# Antibody variants against a NIPSNAP domain-containing protein

The starting design was an antibody Fv modelled across helices and an adjoining strand of a NIPSNAP domain-containing protein from a Chloroflexota bacterium. Every structure and effect on binding here was a computational judgement, not a measurement.

Target sequence: MIAQLRVYTINLGQMDAWLKIFHAEAMPLIRKHGMDVDGMWTDLPRERFIWFRTYQDEADMERRDAAFYGDPEWLELMDRIRAHEAHREITIVRQVSILS

Starting design: VH: EVQLVESGGGLVQPGGSLRLSCAASGFTYSSSEMHWVRQSPGKGLEWVARINPSGTSKRYADSVKGRFTISADTSKNTAYLQMNSLRAEDTAIYYCSRFPPITNDGFAYWGQGTLVTVSS VL: DIQMTQSPILLSASVGDRVTITCRASQDINSWLAWYQQRTNGSPRLLIYSASNLQSGVPSRFSGSRSGTDFTLTISSLQPEDIADYYCQQALKTPYTFGAGTKVEIK

Numbering ran sequentially along each chain, with antibody residues marked heavy or light. Heavy Tyr29, Pro53 and Arg50 rested on the target's helical Ala66, Gly70 and Leu75, respectively, while the backbone of CDR-H3 hydrogen-bonded to target Arg6, Arg82 and Arg88. The light chain's CDR-L1 and CDR-L3 covered the target from Asp79 to Arg88.

## Heavy p.Ile102Val and light p.Leu92Gly

Heavy Ile102 had packed on target Met61 and bonded through its backbone to Arg6; light Leu92 had rested on target Arg82. The variant's predicted affinity came out ahead of the start, and both changes were kept. Valine preserved isoleucine's contacts, while glycine only grazed target Asp79 and Arg82. Heavy Pro101 met target Glu62, heavy Asp105 formed a salt bridge with target Arg88, and light Thr94 bonded to target Asp79. Smaller side chains perhaps let the loops settle closer.

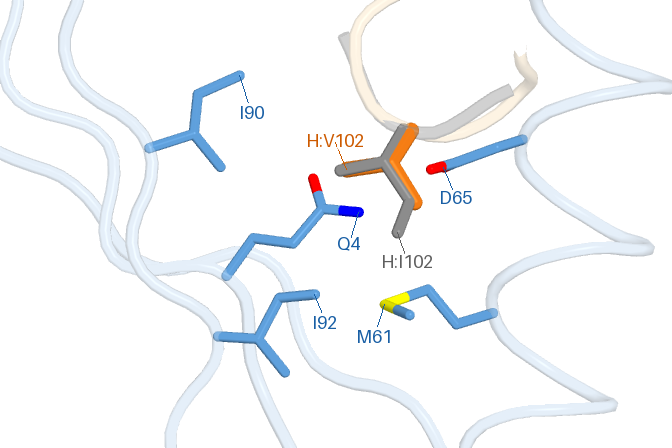
Heavy p.Ile102Val, with the old side chain in gray, the new in orange, and target Met61, Asp65 and Ile90 in blue. Each close-up shows one of several predicted models, with close polar atoms joined by dashes; the text follows the consensus of the predictions, so the two can differ.

## Heavy p.Tyr29Phe, p.Arg50Met and p.Asn104Gln

Heavy Tyr29 had packed on target Glu62, Arg63 and Ala66 and bonded to that helix's backbone. Heavy Arg50 had brushed target Leu75 and Met78; heavy Asn104 had packed on target Tyr69, its backbone bonding to Arg82. Modelled binding dropped sharply against the best design so far. No reliable pose emerged, leaving the lost hydroxyl, lost charge and longer amide all possible causes.

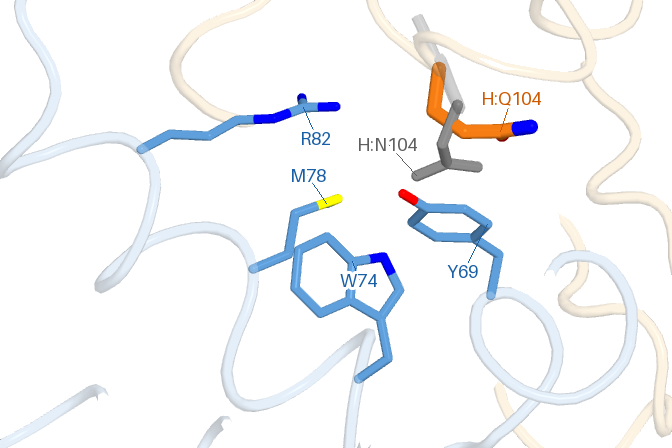
Heavy p.Asn104Gln with target Tyr69, Trp74, Met78 and Arg82.

## Heavy p.Ser57Asn, light p.Gly92Gln and light p.Tyr96Phe

All three original residues had made only faint contact: heavy Ser57 with target Pro72, Leu75 and Glu76, light Gly92 with target Asp79 and Arg82, and light Tyr96 with target Met78. The variant was predicted to bind about equally well and was not retained. Each replacement packed more closely, and heavy Asn57 bonded to target Glu76. Losing the bond from light Thr94 to target Asp79 may have offset these gains.

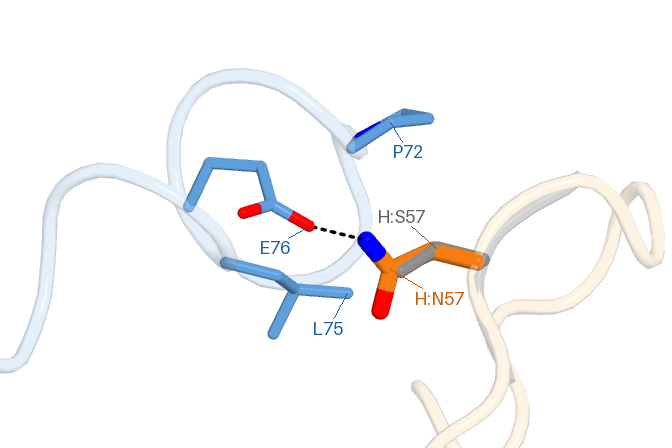
Heavy p.Ser57Asn with target Pro72, Leu75 and Glu76.

## Heavy p.Pro53Asn, heavy p.Thr103Ser and light p.Ser52Gly

Heavy Pro53 had lain against target Gly70, heavy Thr103 had bonded through its backbone to target Arg88, and light Ser52 had skimmed target His87. Introducing these changes gave much looser computed binding, and the antibody could not be placed with confidence. Each replacement allowed more backbone freedom, which may have unsettled the loops.

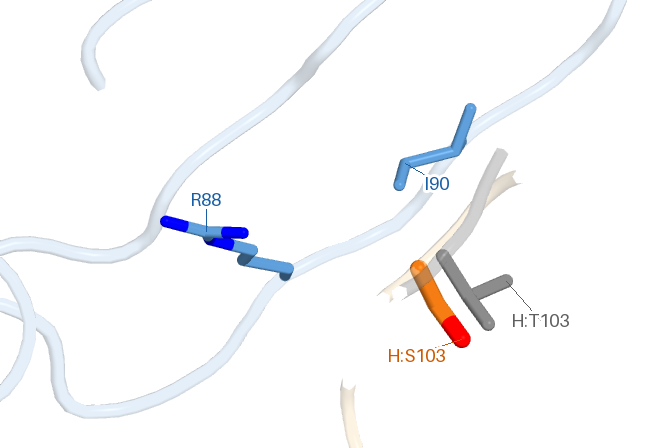
Heavy p.Thr103Ser with target Arg88 and Ile90.

## Heavy p.Tyr29Phe and light p.Lys93Thr

Heavy Tyr29 had packed and hydrogen-bonded along the helix at target Glu62 and Arg63, while light Lys93 had just reached target Asp79. The pair was expected to make binding far weaker and was set aside. Heavy Phe29 kept no stable contact, and light Thr93 bonded to target Asp79 as light Thr94 let go. Tyrosine's hydroxyl possibly helped seat its ring on this polar helix, although the change was not isolated.

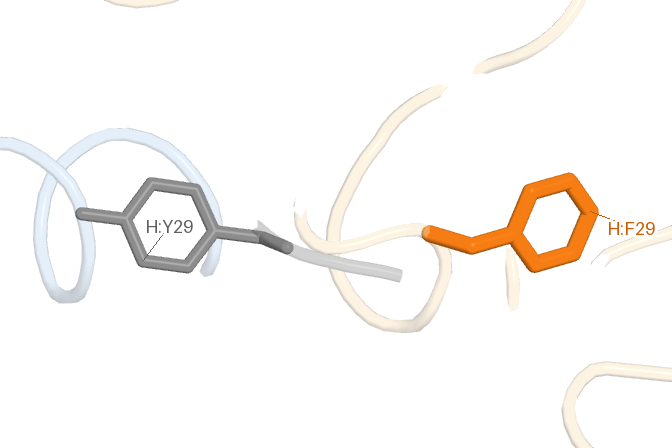
Heavy p.Tyr29Phe, with the old binder superposed on the new pose.

## Heavy p.Asn104Asp and light p.Ala91Leu

Heavy Asn104 and light Ala91 had both bonded through their backbones to target Arg82, the asparagine also resting on Tyr69. The predicted effect on binding was strongly negative. Without a trustworthy pose, the added charge and added bulk near this shared arginine could not be separated as causes.

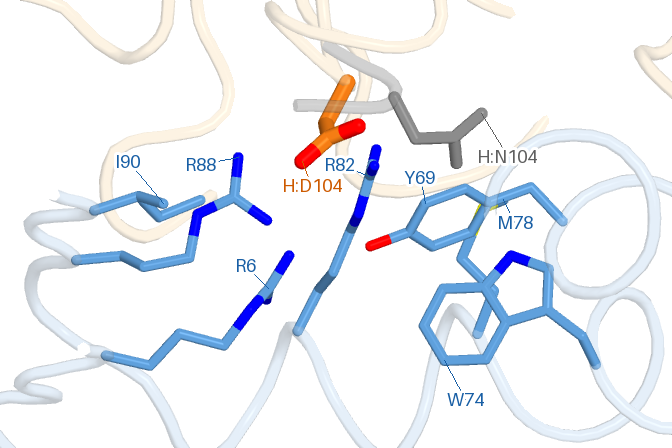
Heavy p.Asn104Asp, superposed on the earlier pose, with target Tyr69, Trp74, Arg82 and Arg88.

## Heavy p.Ser57Glu and light p.Tyr96Phe

Heavy Ser57 had lightly touched target Pro72, Leu75 and Glu76, and light Tyr96 had grazed target Met78. Predicted affinity came out far behind the best design so far. Light Phe96 packed on target Met78, but heavy Glu57 found no lasting partner and heavy Tyr29 left target Ala66. Since the phenylalanine had been tolerated earlier, suspicion fell on the glutamate, perhaps repelled by target Glu76.

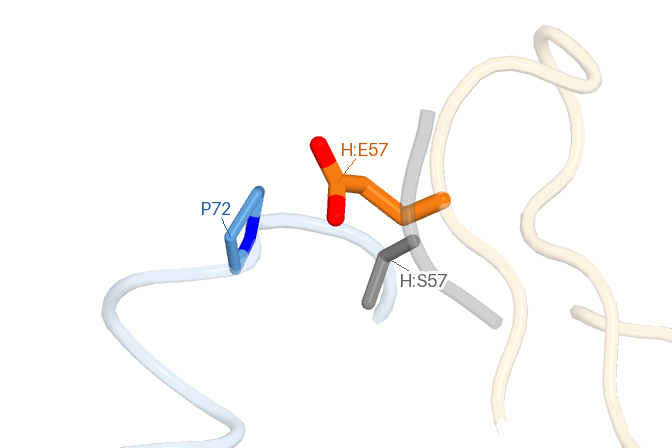
Heavy p.Ser57Glu with target Pro72, the old binder superposed on the new pose.

## Heavy p.Asn52Leu and p.Asn104Pro

Heavy Asn52 had packed on target Leu75, and heavy Asn104 had engaged target Tyr69 and Arg82. Binding fell steeply in the model, which offered no dependable pose. Proline lacks a backbone amide hydrogen and restricts loop shape, so it may have distorted CDR-H3; leucine also removed a polar group from CDR-H2.

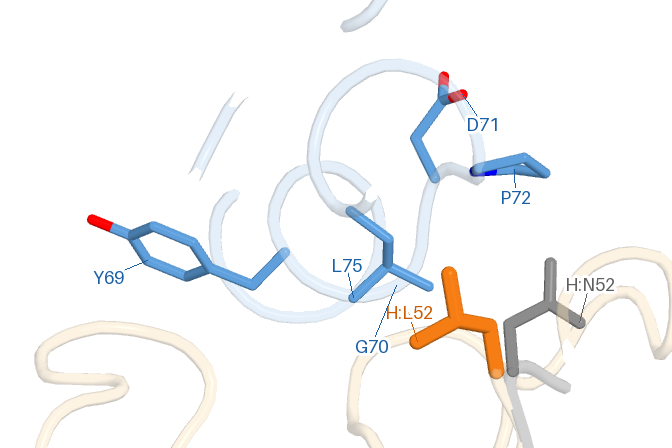
Heavy p.Asn52Leu, superposed on the earlier pose, with target Gly70, Pro72 and Leu75.

## Heavy p.Glu33Thr and light p.Asn53Thr

Heavy Glu33 had brushed target Tyr69 and Leu75, and light Asn53 had grazed target His87. With both changes, the antibody was predicted to bind far better, and this became the best design so far. Heavy Thr33 made only faint contact and light Thr53 none that persisted. Heavy Asn52 now packed on target Gly70, while heavy Asp105 lost its salt bridge. These contacts hardly explained so large a gain; removing a carboxylate from beside a mostly nonpolar patch may have helped.

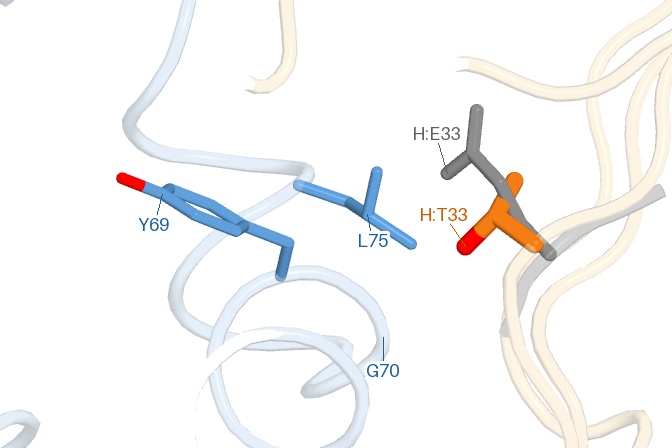
Heavy p.Glu33Thr with target Tyr69, Gly70 and Leu75.

## Heavy p.Asn104Asp and light p.Tyr96Trp

Heavy Asn104 had still held target Tyr69 and Arg82, with light Tyr96 only skimming target Met78. The changes gave looser predicted binding and were not kept. Yet heavy Asp104 added a hydrogen bond to target Trp74 and salt bridges to Arg82 and Arg88, and light Trp96 packed on target Met78. Heavy Val102 lost its bond to target Arg6. The cost of stripping water from the aspartate possibly outweighed its new partners.

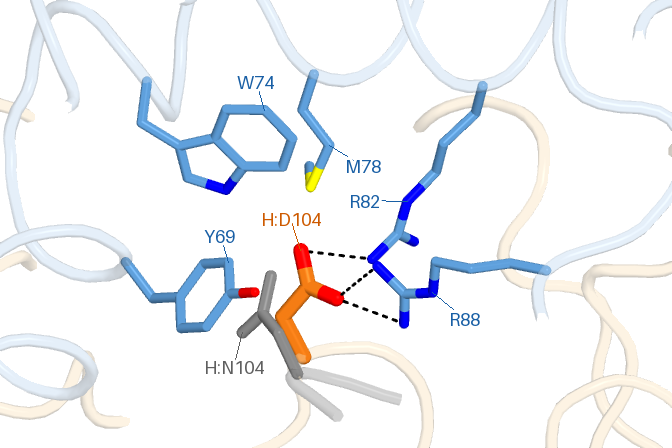
Heavy p.Asn104Asp with target Tyr69, Trp74, Arg82 and Arg88.

## Light p.Ser52Asn, p.Ala91Leu and p.Tyr96Trp

Light Ser52 and Tyr96 had grazed target His87 and Met78, respectively, and light Ala91 had bonded through its backbone to target Arg82. This combination was expected to make binding stronger, and all three changes were carried forward. Light Asn52 and Leu91 preserved the old contacts, while light Trp96 packed on target Met78, a flexible partner suited to a broad ring. Heavy Arg50 met target Leu75, light Ser31 met target His87, and heavy Asp105 regained its salt bridge, though heavy Val102 again released target Arg6. Fuller packing probably helped. Because light Leu91 and Trp96 were accommodated here, heavy Asp104 became the likelier cause of both earlier losses involving it.

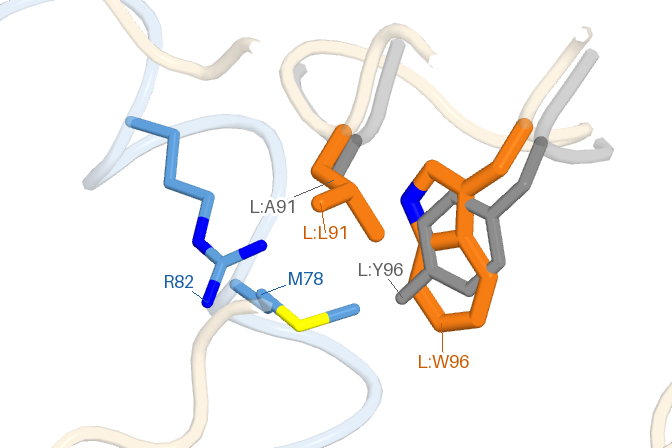
Light p.Ala91Leu and p.Tyr96Trp with target Met78 and Arg82.

## Heavy p.Tyr29Trp, heavy p.Thr33Lys and light p.Thr94Ile

Heavy Tyr29 had packed on target Glu62, Arg63 and Ala66, heavy Thr33 had brushed target Tyr69 and Gly70, and light Thr94 had hydrogen-bonded to target Asp79. The computed effect on binding was strongly negative, and no convincing pose was found. A larger ring, a charge restored at heavy position 33 and a missing hydroxyl could each have contributed.

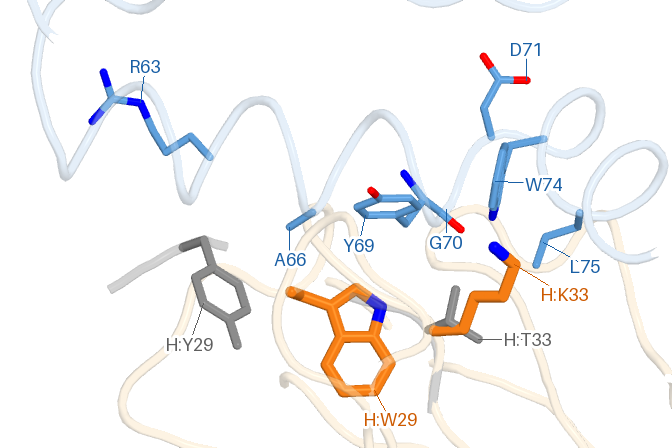
Heavy p.Tyr29Trp and p.Thr33Lys, superposed on the earlier pose, with target Arg63, Ala66, Tyr69 and Gly70.

## Heavy p.Val102Phe and p.Asp105Gln

Heavy Val102 had packed on target Met61, and heavy Asp105 had paired with target Arg88. Predicted affinity came out far behind the best design so far. Heavy Phe102 lay instead on target Asp65 and Ile92, and heavy Gln105 only grazed target Arg88 and Ile90. Heavy Tyr29, Pro53 and Thr103 all lost contacts, suggesting that the bulky ring shifted the heavy chain. The salt bridge alone seemed an insufficient explanation, since an earlier improvement had also lost it.

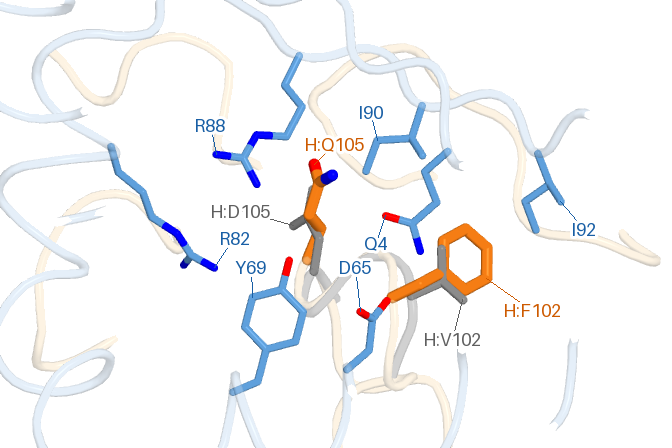
Heavy p.Val102Phe and p.Asp105Gln with target Asp65, Arg88, Ile90 and Ile92.

## Heavy p.Thr33Ala and p.Ser57Arg

Heavy Thr33 had skimmed target Tyr69 and Gly70, while heavy Ser57 had packed on target Pro72. Modelled binding dropped markedly, and neither change was retained. Heavy Arg57 formed a salt bridge with target Glu76, but heavy Ala33 only brushed target Gly70, and heavy Asn52 lost both its packing and its hydrogen bond there. Either change may have displaced CDR-H2, at a cost the exposed ion pair could not repay.

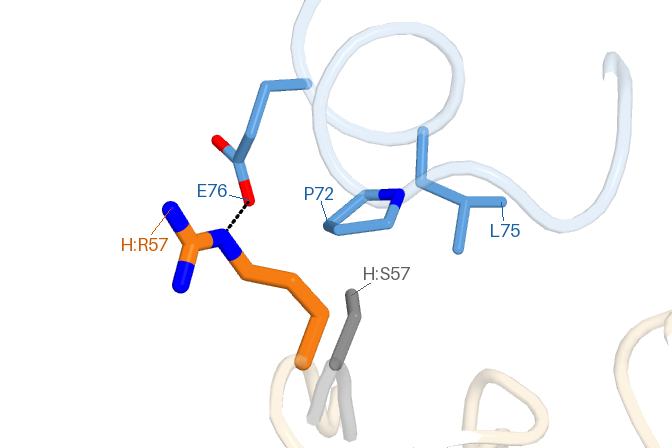
Heavy p.Ser57Arg with target Pro72, Leu75 and Glu76.

## Heavy p.Thr103Val and light p.Ser31Leu

Heavy Thr103 had bonded through its backbone to target Arg88; light Ser31 had bonded to the backbone of target Ala86 and packed on His87. The antibody was predicted to bind far worse with these changes. Heavy Val103 kept only faint contact, and light Leu31 packed along target Glu85 to Arg88 without serine's hydrogen bonds. Light Trp32 also lost its bond to target Glu85. Nonpolar packing was apparently a poor substitute along this polar strand.

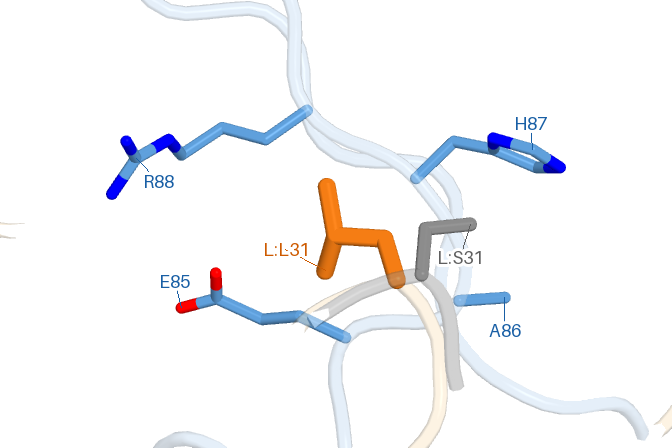
Light p.Ser31Leu with target Glu85, Ala86, His87 and Arg88.

## Heavy p.Tyr29Trp, p.Ser31Asp and p.Thr56Ile

Heavy Tyr29 had rested on target Glu62, Arg63 and Ala66, while heavy Ser31 and Thr56 had grazed target Ala66 and Pro72, respectively. Introducing the changes gave much looser predicted binding. Heavy Ile56 packed on target Pro72 and heavy Asp31 stayed peripheral, but heavy Trp29 held no stable contact and heavy Thr28 lost its bond to target Glu62. Tryptophan, like phenylalanine, seemed unable to reproduce tyrosine's fit.

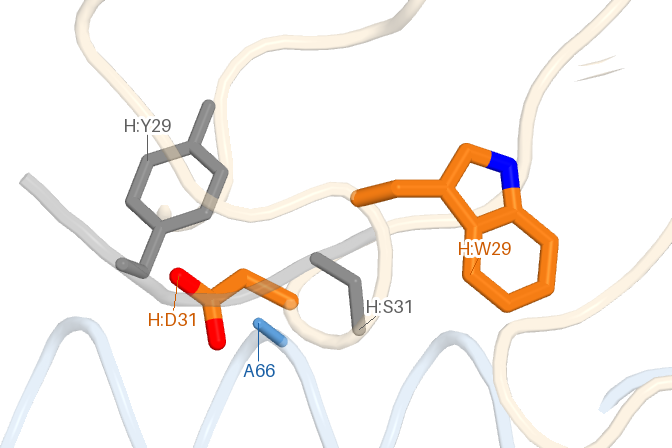
Heavy p.Tyr29Trp and p.Ser31Asp with target Ala66, the old binder superposed on the new pose.

## The resulting design and the target's preferences

The best design overall combined heavy p.Glu33Thr and p.Ile102Val with light p.Ser52Asn, p.Asn53Thr, p.Ala91Leu, p.Leu92Gly and p.Tyr96Trp. It was predicted to bind far better than the start, with a confidently modelled interface.

Final sequence: VH: EVQLVESGGGLVQPGGSLRLSCAASGFTYSSSTMHWVRQSPGKGLEWVARINPSGTSKRYADSVKGRFTISADTSKNTAYLQMNSLRAEDTAIYYCSRFPPVTNDGFAYWGQGTLVTVSS VL: DIQMTQSPILLSASVGDRVTITCRASQDINSWLAWYQQRTNGSPRLLIYSANTLQSGVPSRFSGSRSGTDFTLTISSLQPEDIADYYCQQLGKTPWTFGAGTKVEIK

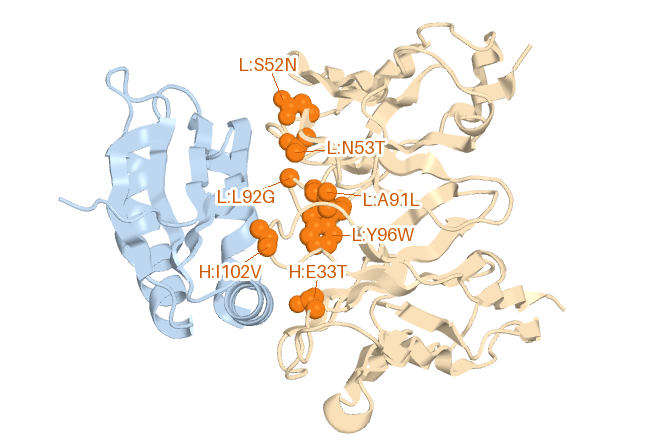
The whole final complex, with the target pale blue, the binder pale orange and the changed side chains as orange spheres.

Although no change was tested alone, the predictions favored a consistent pattern. Along the target's helices, they favored tyrosine at heavy 29 against Glu62 to Ala66, a compact aliphatic residue at heavy 102 against Met61, and neutral threonine at heavy 33 beside Tyr69 and Gly70. Heavy Asn52 and Pro53 covered target Gly70, heavy Asn104 rested on target Tyr69, and light Trp96 supplied a broad ring for target Met78.

From target Asp79 to Arg88, the predictions favored hydrogen bonding, much of it through backbone atoms. Light Asn30, Ser31 and Trp32 held the target's backbone, light Thr94 engaged target Asp79, light Leu91 and heavy Asn104 met target Arg82, and heavy Thr103 and Asp105 met target Arg88. The predictions disfavored designs that replaced heavy Tyr29 or Asn104, put a charge at heavy 57 or a ring at heavy 102, or made heavy 103 and light 31 nonpolar. Added salt bridges were no guarantee of predicted improvement when established contacts were lost alongside them.